# Substitutions in a minibinder against an Actinomycetes DUF35 protein

The binder covered a surface of strands and adjoining loops on a DUF35 domain-containing protein from Actinomycetes. The strands presented mostly nonpolar side chains, along with an arginine and a glutamate, while the loops supplied most of the site's charged and polar groups.

Target sequence: MAVTLCVPPRPGELCAPVRFLLRQDSVVLELTARHRITGVEWDEDEQAVAMLVEITDPQTARPVDVRIDVVKAGAPSADGRSRLIGRVVRDGRDYAVVGTYLGVVADEN

The starting design was a helical minibinder of 70 residues: SERERVLEELIKLLVLLEEPKVRKNKKMRRAVRKRIVSIVDESTSLSGKRKKRLKRFVKVVKKKNDNSNQ

Predicted starting complex, target first:
Amino acid sequence: MAVTLCVPPRPGELCAPVRFLLRQDSVVLELTARHRITGVEWDEDEQAVAMLVEITDPQTARPVDVRIDVVKAGAPSADGRSRLIGRVVRDGRDYAVVGTYLGVVADEN
Amino acid sequence: SERERVLEELIKLLVLLEEPKVRKNKKMRRAVRKRIVSIVDESTSLSGKRKKRLKRFVKVVKKKNDNSNQ
């Protein structure tokens, strides 16, 4: 059930949950390279898909970019770089939440 | 193993922040976060460097959660 788009946390590593509200069909997020996506759900109060991610200490893990897409379930398969994170029901329709690893965040000058 | 007990309690509180009843109540979330900081500050089993690092980590997590609610 848990999904990582890069590297999972080490055994016993301190993790903290972050709840991302996905209001757009596609969004790029910054995560720690070591993380664990534990699930997705529909948040009735926020009227948005919520994605639960356990991140590790950003001072010990490099930042990475990931793209999260919310697509209608049953659509043709995406590219091979994507991983299914989970499914949610919104307005009686099934949606898939798909994550794609984009790479390490580069330093600016 | 007092350090292990402190870390176990911190993990429980971090998980508690995502329990639906706590997550949906801003006042409860604030109380839990204050408890986390208090445990770190009052610990005698954590070095000063580790205390600063944990407090910074908790602050980063809070900021990410606050920003995602836009």

All structures and effects on binding described here were computed, and none was tested by experiment. Each variant was made from the current lead, meaning the best design up to that point, and was compared with it.

## L14P

With L14P, in the binder's first helix, the modelled interface deteriorated sharply. Binder Leu14 had rested against target Ala16, and the proline variant could not be placed on the target with confidence. Proline lacks the amide hydrogen needed for helical hydrogen bonding, so it probably distorted the helix as well as removing a nonpolar contact. The starting design remained the current lead.

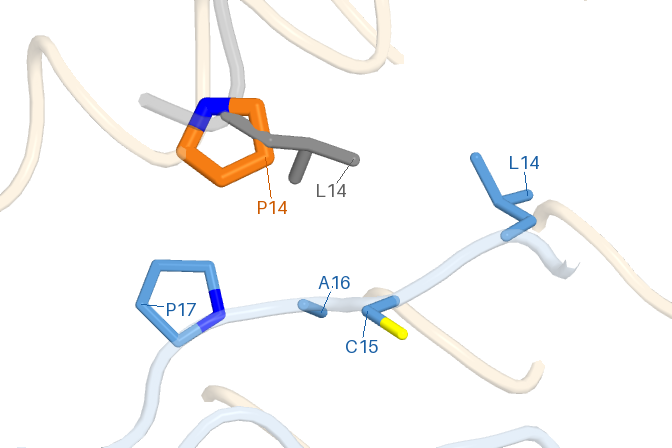
The L14P site beside target Leu14, Cys15, Ala16 and Pro17, with the old side chain in gray, the new one in orange and target residues in blue. These views use one predicted model apiece and draw its polar contacts as dashes; the description keeps to bonds found in a majority of the models.

## R23D and R53N

The pairing of R23D in helix 2 with R53N in helix 4 was computed to be strongly unfavorable. Binder Arg23 had lain against target Arg19 despite their like charges, while binder Arg53 had only grazed target Asp57, Gln59 and Thr60. An aspartate might have been expected to complement the target arginine, yet no reliable binding geometry emerged. The effects of the two substitutions could not be separated, and neither was kept.

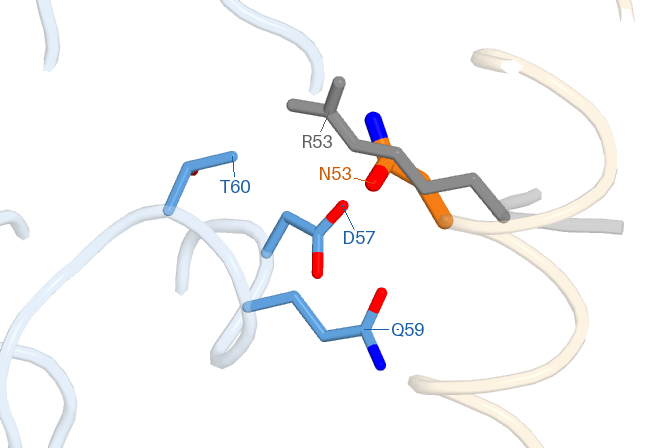
R53N near target Asp57, Gln59 and Thr60, with the variant laid onto the earlier design's pose.

## F57L

F57L, in helix 4, was predicted to destabilize the complex severely. Binder Phe57 had spanned two segments of the target, touching Leu14, Cys15 and Ala16 in one and the run from Ile55 to Pro58 in the other. With leucine, the binder's position became uncertain. Leucine is also hydrophobic, so the loss suggested that this patch needed the size or flat face of the ring. Phenylalanine was retained.

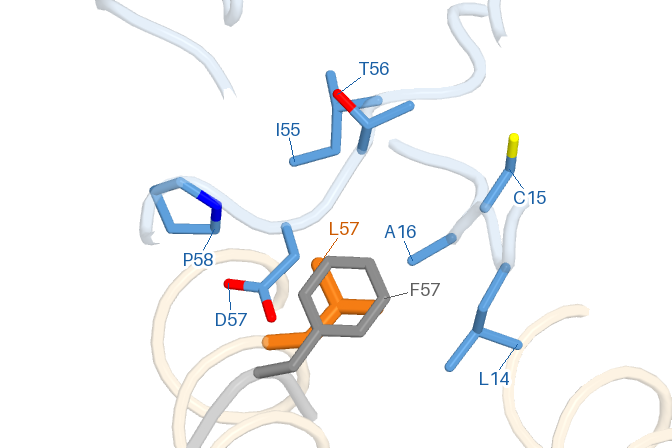
F57L among target Leu14, Cys15, Ala16, Ile55, Thr56, Asp57 and Pro58.

## K64V

The modelled interface deteriorated with K64V, toward the end of helix 4. Binder Lys64 had leaned on target Val18 and Ile55, presumably through the hydrocarbon part of its side chain. The valine variant gave no dependable model from which to read new contacts. Valine branches close to the backbone and is a poor helix former, which may have offset any benefit of a nonpolar group here. The current lead was unchanged.

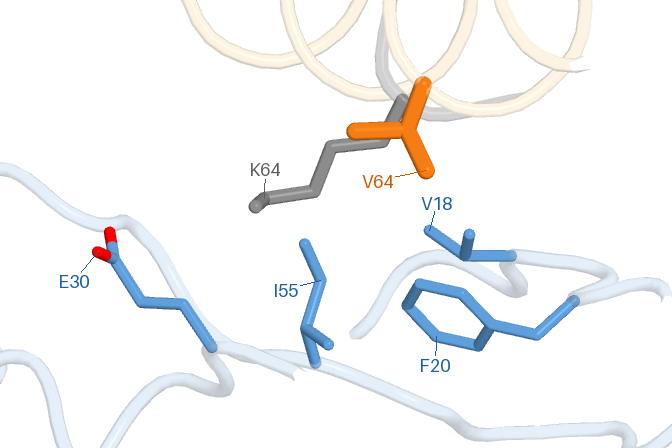
K64V superimposed on the earlier design's pose, with target Val18, Phe20, Glu30 and Ile55.

## E18W

A large destabilization of the complex was predicted for E18W in helix 1. Binder Glu18 had sat against Pro17 on a target strand, and the tryptophan variant found no convincing placement. Aromatic rings often stack well on proline, but the bulky indole may not have fitted where the helix met the strand. The substitution was dropped.

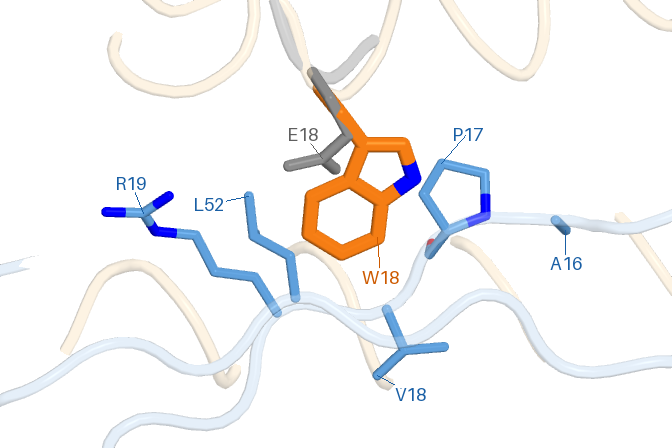
E18W laid onto the earlier design's pose, near target Ala16, Pro17, Val18, Arg19 and Leu52.

## V61W

V61W, in helix 4, was computed to be highly unfavorable. Binder Val61 had made a compact nonpolar contact with target Ala16, and after the change the binding arrangement was poorly defined. Binder Leu14 and Phe57 touched the same alanine, so tryptophan probably crowded a space that was already filled. Valine stayed in the current lead.

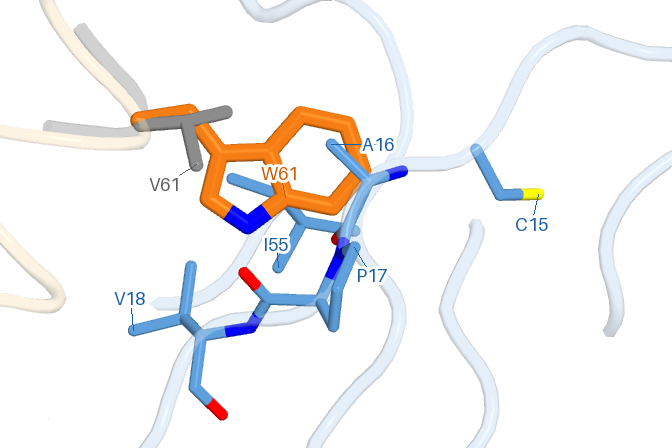
V61W overlaid on the earlier design's pose, with target Cys15, Ala16, Pro17, Val18 and Ile55.

## R23Q

On its own, R23Q in helix 2 made the modelled interface deteriorate greatly. Glutamine removed the positive charge next to target Arg19, but the model no longer located the binder reliably. Arginines can stack their flat guanidinium groups despite the repulsion, and such packing may have mattered more than the charge. The variant was set aside.

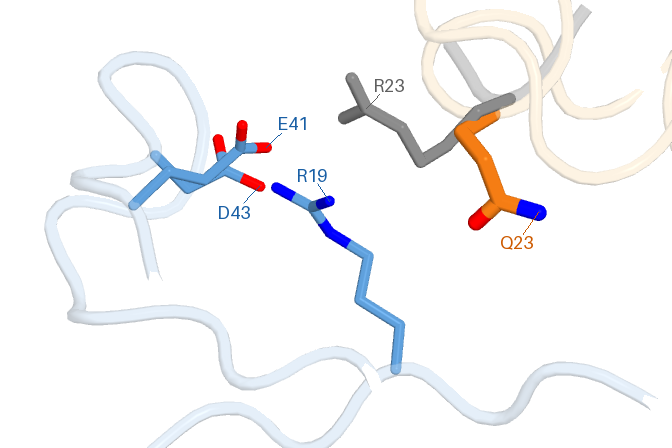
R23Q with target Arg19, Glu41 and Asp43, shown on the earlier design's pose.

## I11S and R50A

Together, I11S in helix 1 and R50A in helix 4 made the modelled interface improve greatly. Binder Ile11 had packed against target Leu14, which the smaller serine only brushed. At binder position 50, neither arginine nor alanine had a persistent contact with the target.

These contacts did not explain the gain. Serine may have let helix 1 settle differently, or alanine may have eased repulsion within the very basic helix 4, but neither substitution was tried alone. Both were carried forward in the new current lead.

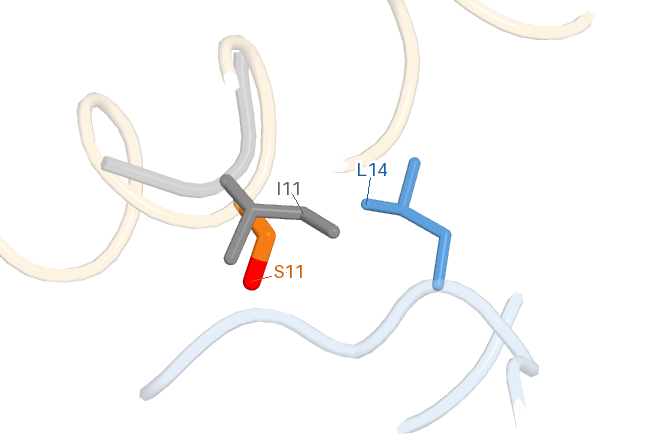
I11S next to target Leu14.

## R23Q in the I11S and R50A background

Applied to the updated lead, R23Q was again predicted to destabilize the complex strongly. In this background, binder Arg23 in helix 2 had formed a salt bridge with target Asp43 while still lying against target Arg19. Glutamine could not supply that charge pairing, and its variant lacked a trustworthy bound arrangement. The repeated loss suggested that arginine's reach and charge both suited this spot, and it was retained.

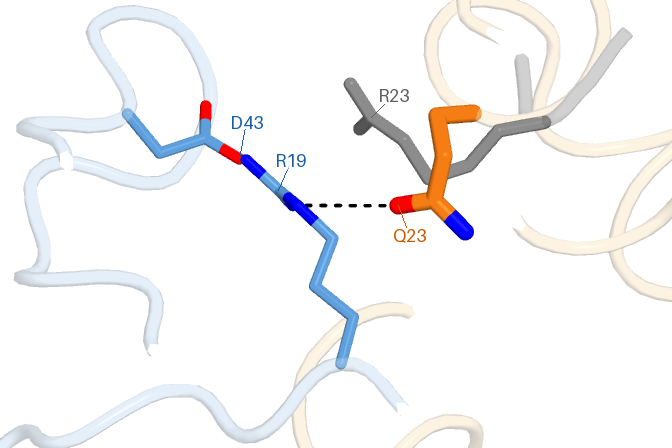
R23Q alongside target Arg19 and Asp43.

## L14F

L14F, in helix 1, was computed to be favorable. Binder Leu14 had touched target Leu14 and Ala16, and phenylalanine kept both partners. Its broader ring plausibly covered this nonpolar patch more fully while preserving the helix, as proline could not.

Contacts also appeared elsewhere: binder Arg3 formed a salt bridge with target Glu13, binder Leu7 packed against the same glutamate, and binder Arg53 met target Arg62. Some of the benefit may therefore have come from a small adjustment across the interface. This variant became the current lead.

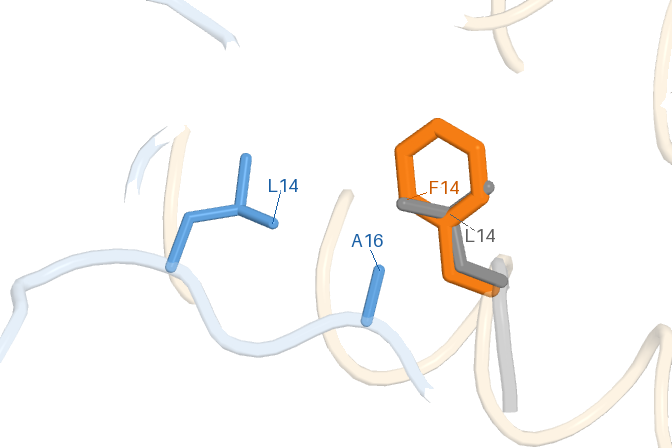
L14F against target Leu14 and Ala16, with the old binder laid onto the new pose.

## E18W and R53N

Combining E18W in helix 1 with R53N in helix 4 caused a steep deterioration of the modelled interface. Binder Glu18 had lain along target Pro17, Val18 and Arg19, with a hydrogen bond to the Arg19 backbone. Binder Arg53 had contacted target Gln59, Thr60 and the like-charged Arg62, hydrogen-bonded to the Thr60 backbone and formed a salt bridge with target Asp107.

The variant yielded no credible docking. Tryptophan cannot accept a hydrogen bond as a carboxylate does, and asparagine lacks arginine's length and charge, so either could have contributed. Both were discarded.

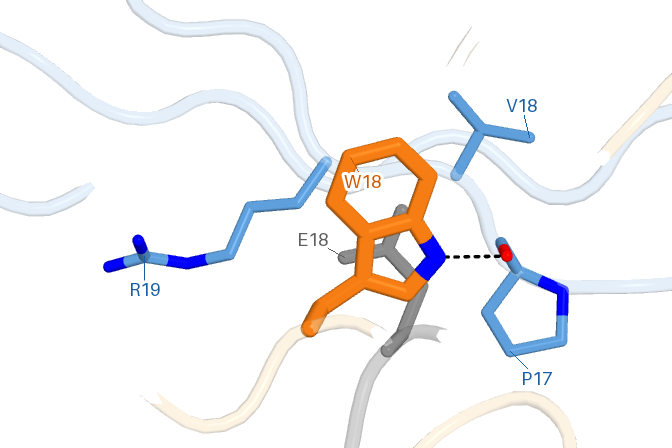
E18W beside target Pro17, Val18 and Arg19.

## E18Y

E18Y, at the same helix 1 position, was computed to be very unfavorable. The tyrosine reached target Pro17, Arg19 and Leu52, but glutamate's contact with target Val18 and its hydrogen bond to the Arg19 backbone were gone, and the binder shifted. Binder Arg3 lost its salt bridge with target Glu13, and binder Leu7 left target Glu13 and Gln59.

New contacts did not compensate, although binder Arg53 paired with target Asp57, binder Arg56 touched target Gln59 and binder Phe57 reached target Leu14. Taken with the tryptophan results, this suggested that a large aromatic group fitted poorly against this part of the strand. Glutamate was kept.

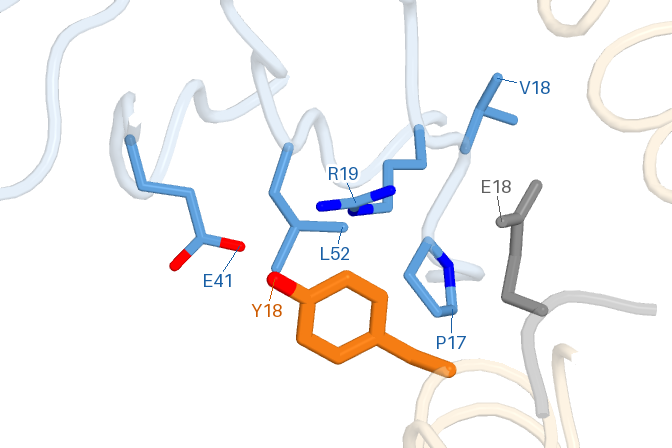
E18Y with target Pro17, Val18, Arg19, Glu41 and Leu52.

## K64A

The helix 4 substitution K64A was predicted to stabilize the complex. In the current lead, binder Lys64 had contacted target Val18, Arg19 and Phe20 and hydrogen-bonded to the Arg19 backbone. Alanine kept only the Phe20 contact, but the neighboring end of the binder gained hydrogen bonds: Asn67 to the backbone of target Leu21 and to target Arg23, and Ser68 to target Glu46.

A small, helix-favoring residue may have let this end approach the target more closely. That reading also fitted the loss with the bulkier, branched valine, although valine was tried in a different background. K64A was carried forward.

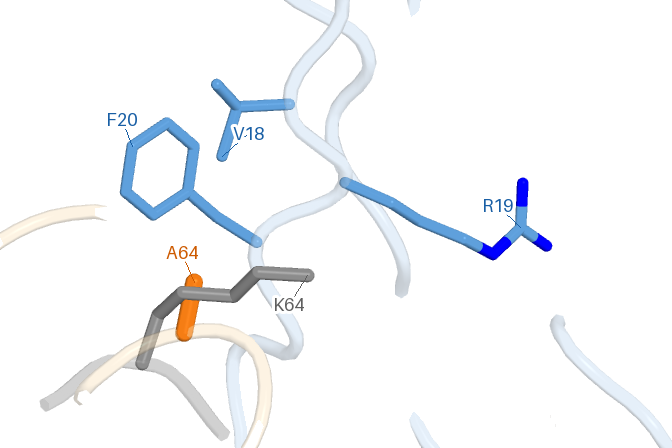
K64A next to target Val18, Arg19 and Phe20.

## L7F and F57D

For L7F in helix 1 together with F57D in helix 4, the prediction was a severely destabilized complex. Binder Leu7 had nestled against target Glu13, Leu14 and Gln59, while binder Phe57 had covered target Ala16, Val18, Ile55 and Pro58. The variant's placement was too uncertain to assign contacts. Putting a carboxylate on that hydrophobic patch was a likely cause, but the effect of L7F was not isolated. Neither substitution was adopted.

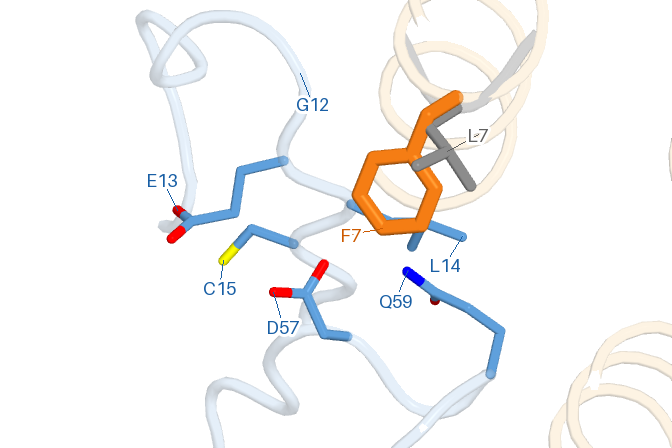
L7F on the earlier design's pose, near target Gly12, Glu13, Leu14, Cys15, Asp57 and Gln59.

## F57L and S68A

The variant carrying F57L in helix 4 and S68A in the terminal loop was computed to be unfavorable. Binder Leu57 still touched target Ile55 and Pro58 but no longer reached Ala16 or Val18. Binder Ala68 rested on target Leu21, giving up serine's hydrogen bond to target Glu46, and the backbone of binder Asn69 also lost its bond to that glutamate. Binder Arg53 exchanged packing against target Thr60 for Ala61.

Reduced nonpolar coverage and lost hydrogen bonds could both have contributed. The current lead stood.

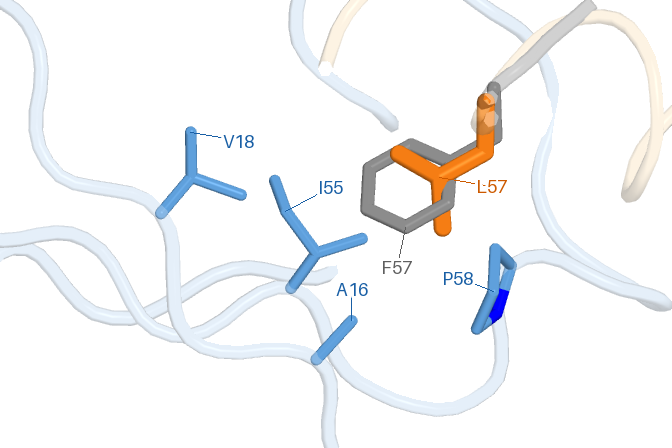
F57L facing target Ala16, Val18, Ile55 and Pro58.

## L54I

L54I, in helix 4, left the modelled interface essentially unchanged in quality. Leucine and isoleucine both lay against target Gln59, suggesting that this contact tolerated either shape of a similarly sized nonpolar side chain. With no clear advantage to the change, leucine remained.

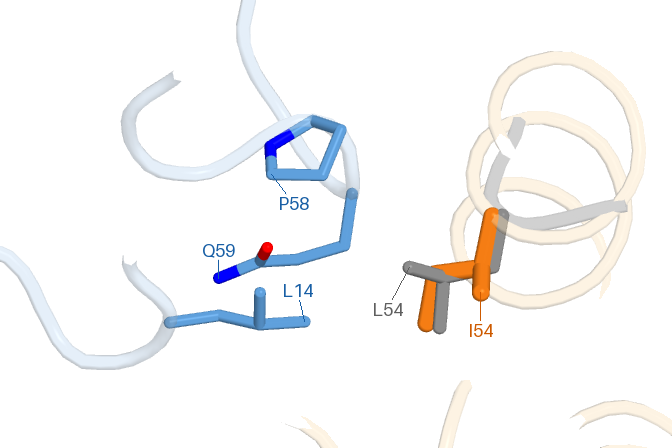
L54I near target Leu14, Pro58 and Gln59.

## I11S, L14F, R50A and K64A combined

The best design of the series carried I11S, L14F, R50A and K64A. Its interface was modelled with confidence and computed to be far more favorable than that of the starting design.

Final sequence: SERERVLEELSKLFVLLEEPKVRKNKKMRRAVRKRIVSIVDESTSLSGKAKKRLKRFVKVVKKANDNSNQ

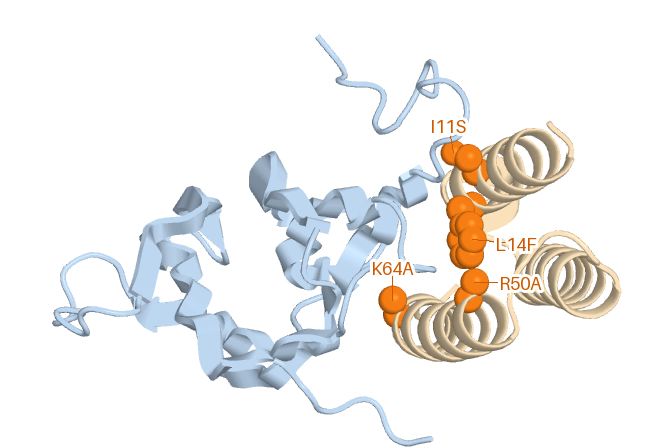
The whole final complex, with the target in pale blue, the binder in pale orange and side chains that differ from the start as orange spheres.

The predictions favored a nonpolar center built on two binder rings: Phe57 over target Ala16, Val18, Ile55 and Pro58, and Phe14 over target Leu14 and Ala16. Small side chains accompanied them. Binder Ala64 sat against target Phe20, and in the final model binder Ser11 hydrogen-bonded to the backbone of target Cys15, although its contribution was never separated from that of R50A.

Around this center, the models favored keeping binder Glu18 against target Pro17 and Val18, and binder Arg23 beside target Arg19. Salt bridges joined binder Lys24, Arg53 and Arg56 to target Asp45, Asp107 and Glu30, respectively, and the binder's tail hydrogen-bonded to target Leu21, Arg23 and Glu46, though none of these links was tested alone.

The predictions argued against proline at binder position 14, large aromatics at 18 or 61, valine at 64, a smaller or charged residue at 57, and replacing Arg23 merely because it lay near a like charge.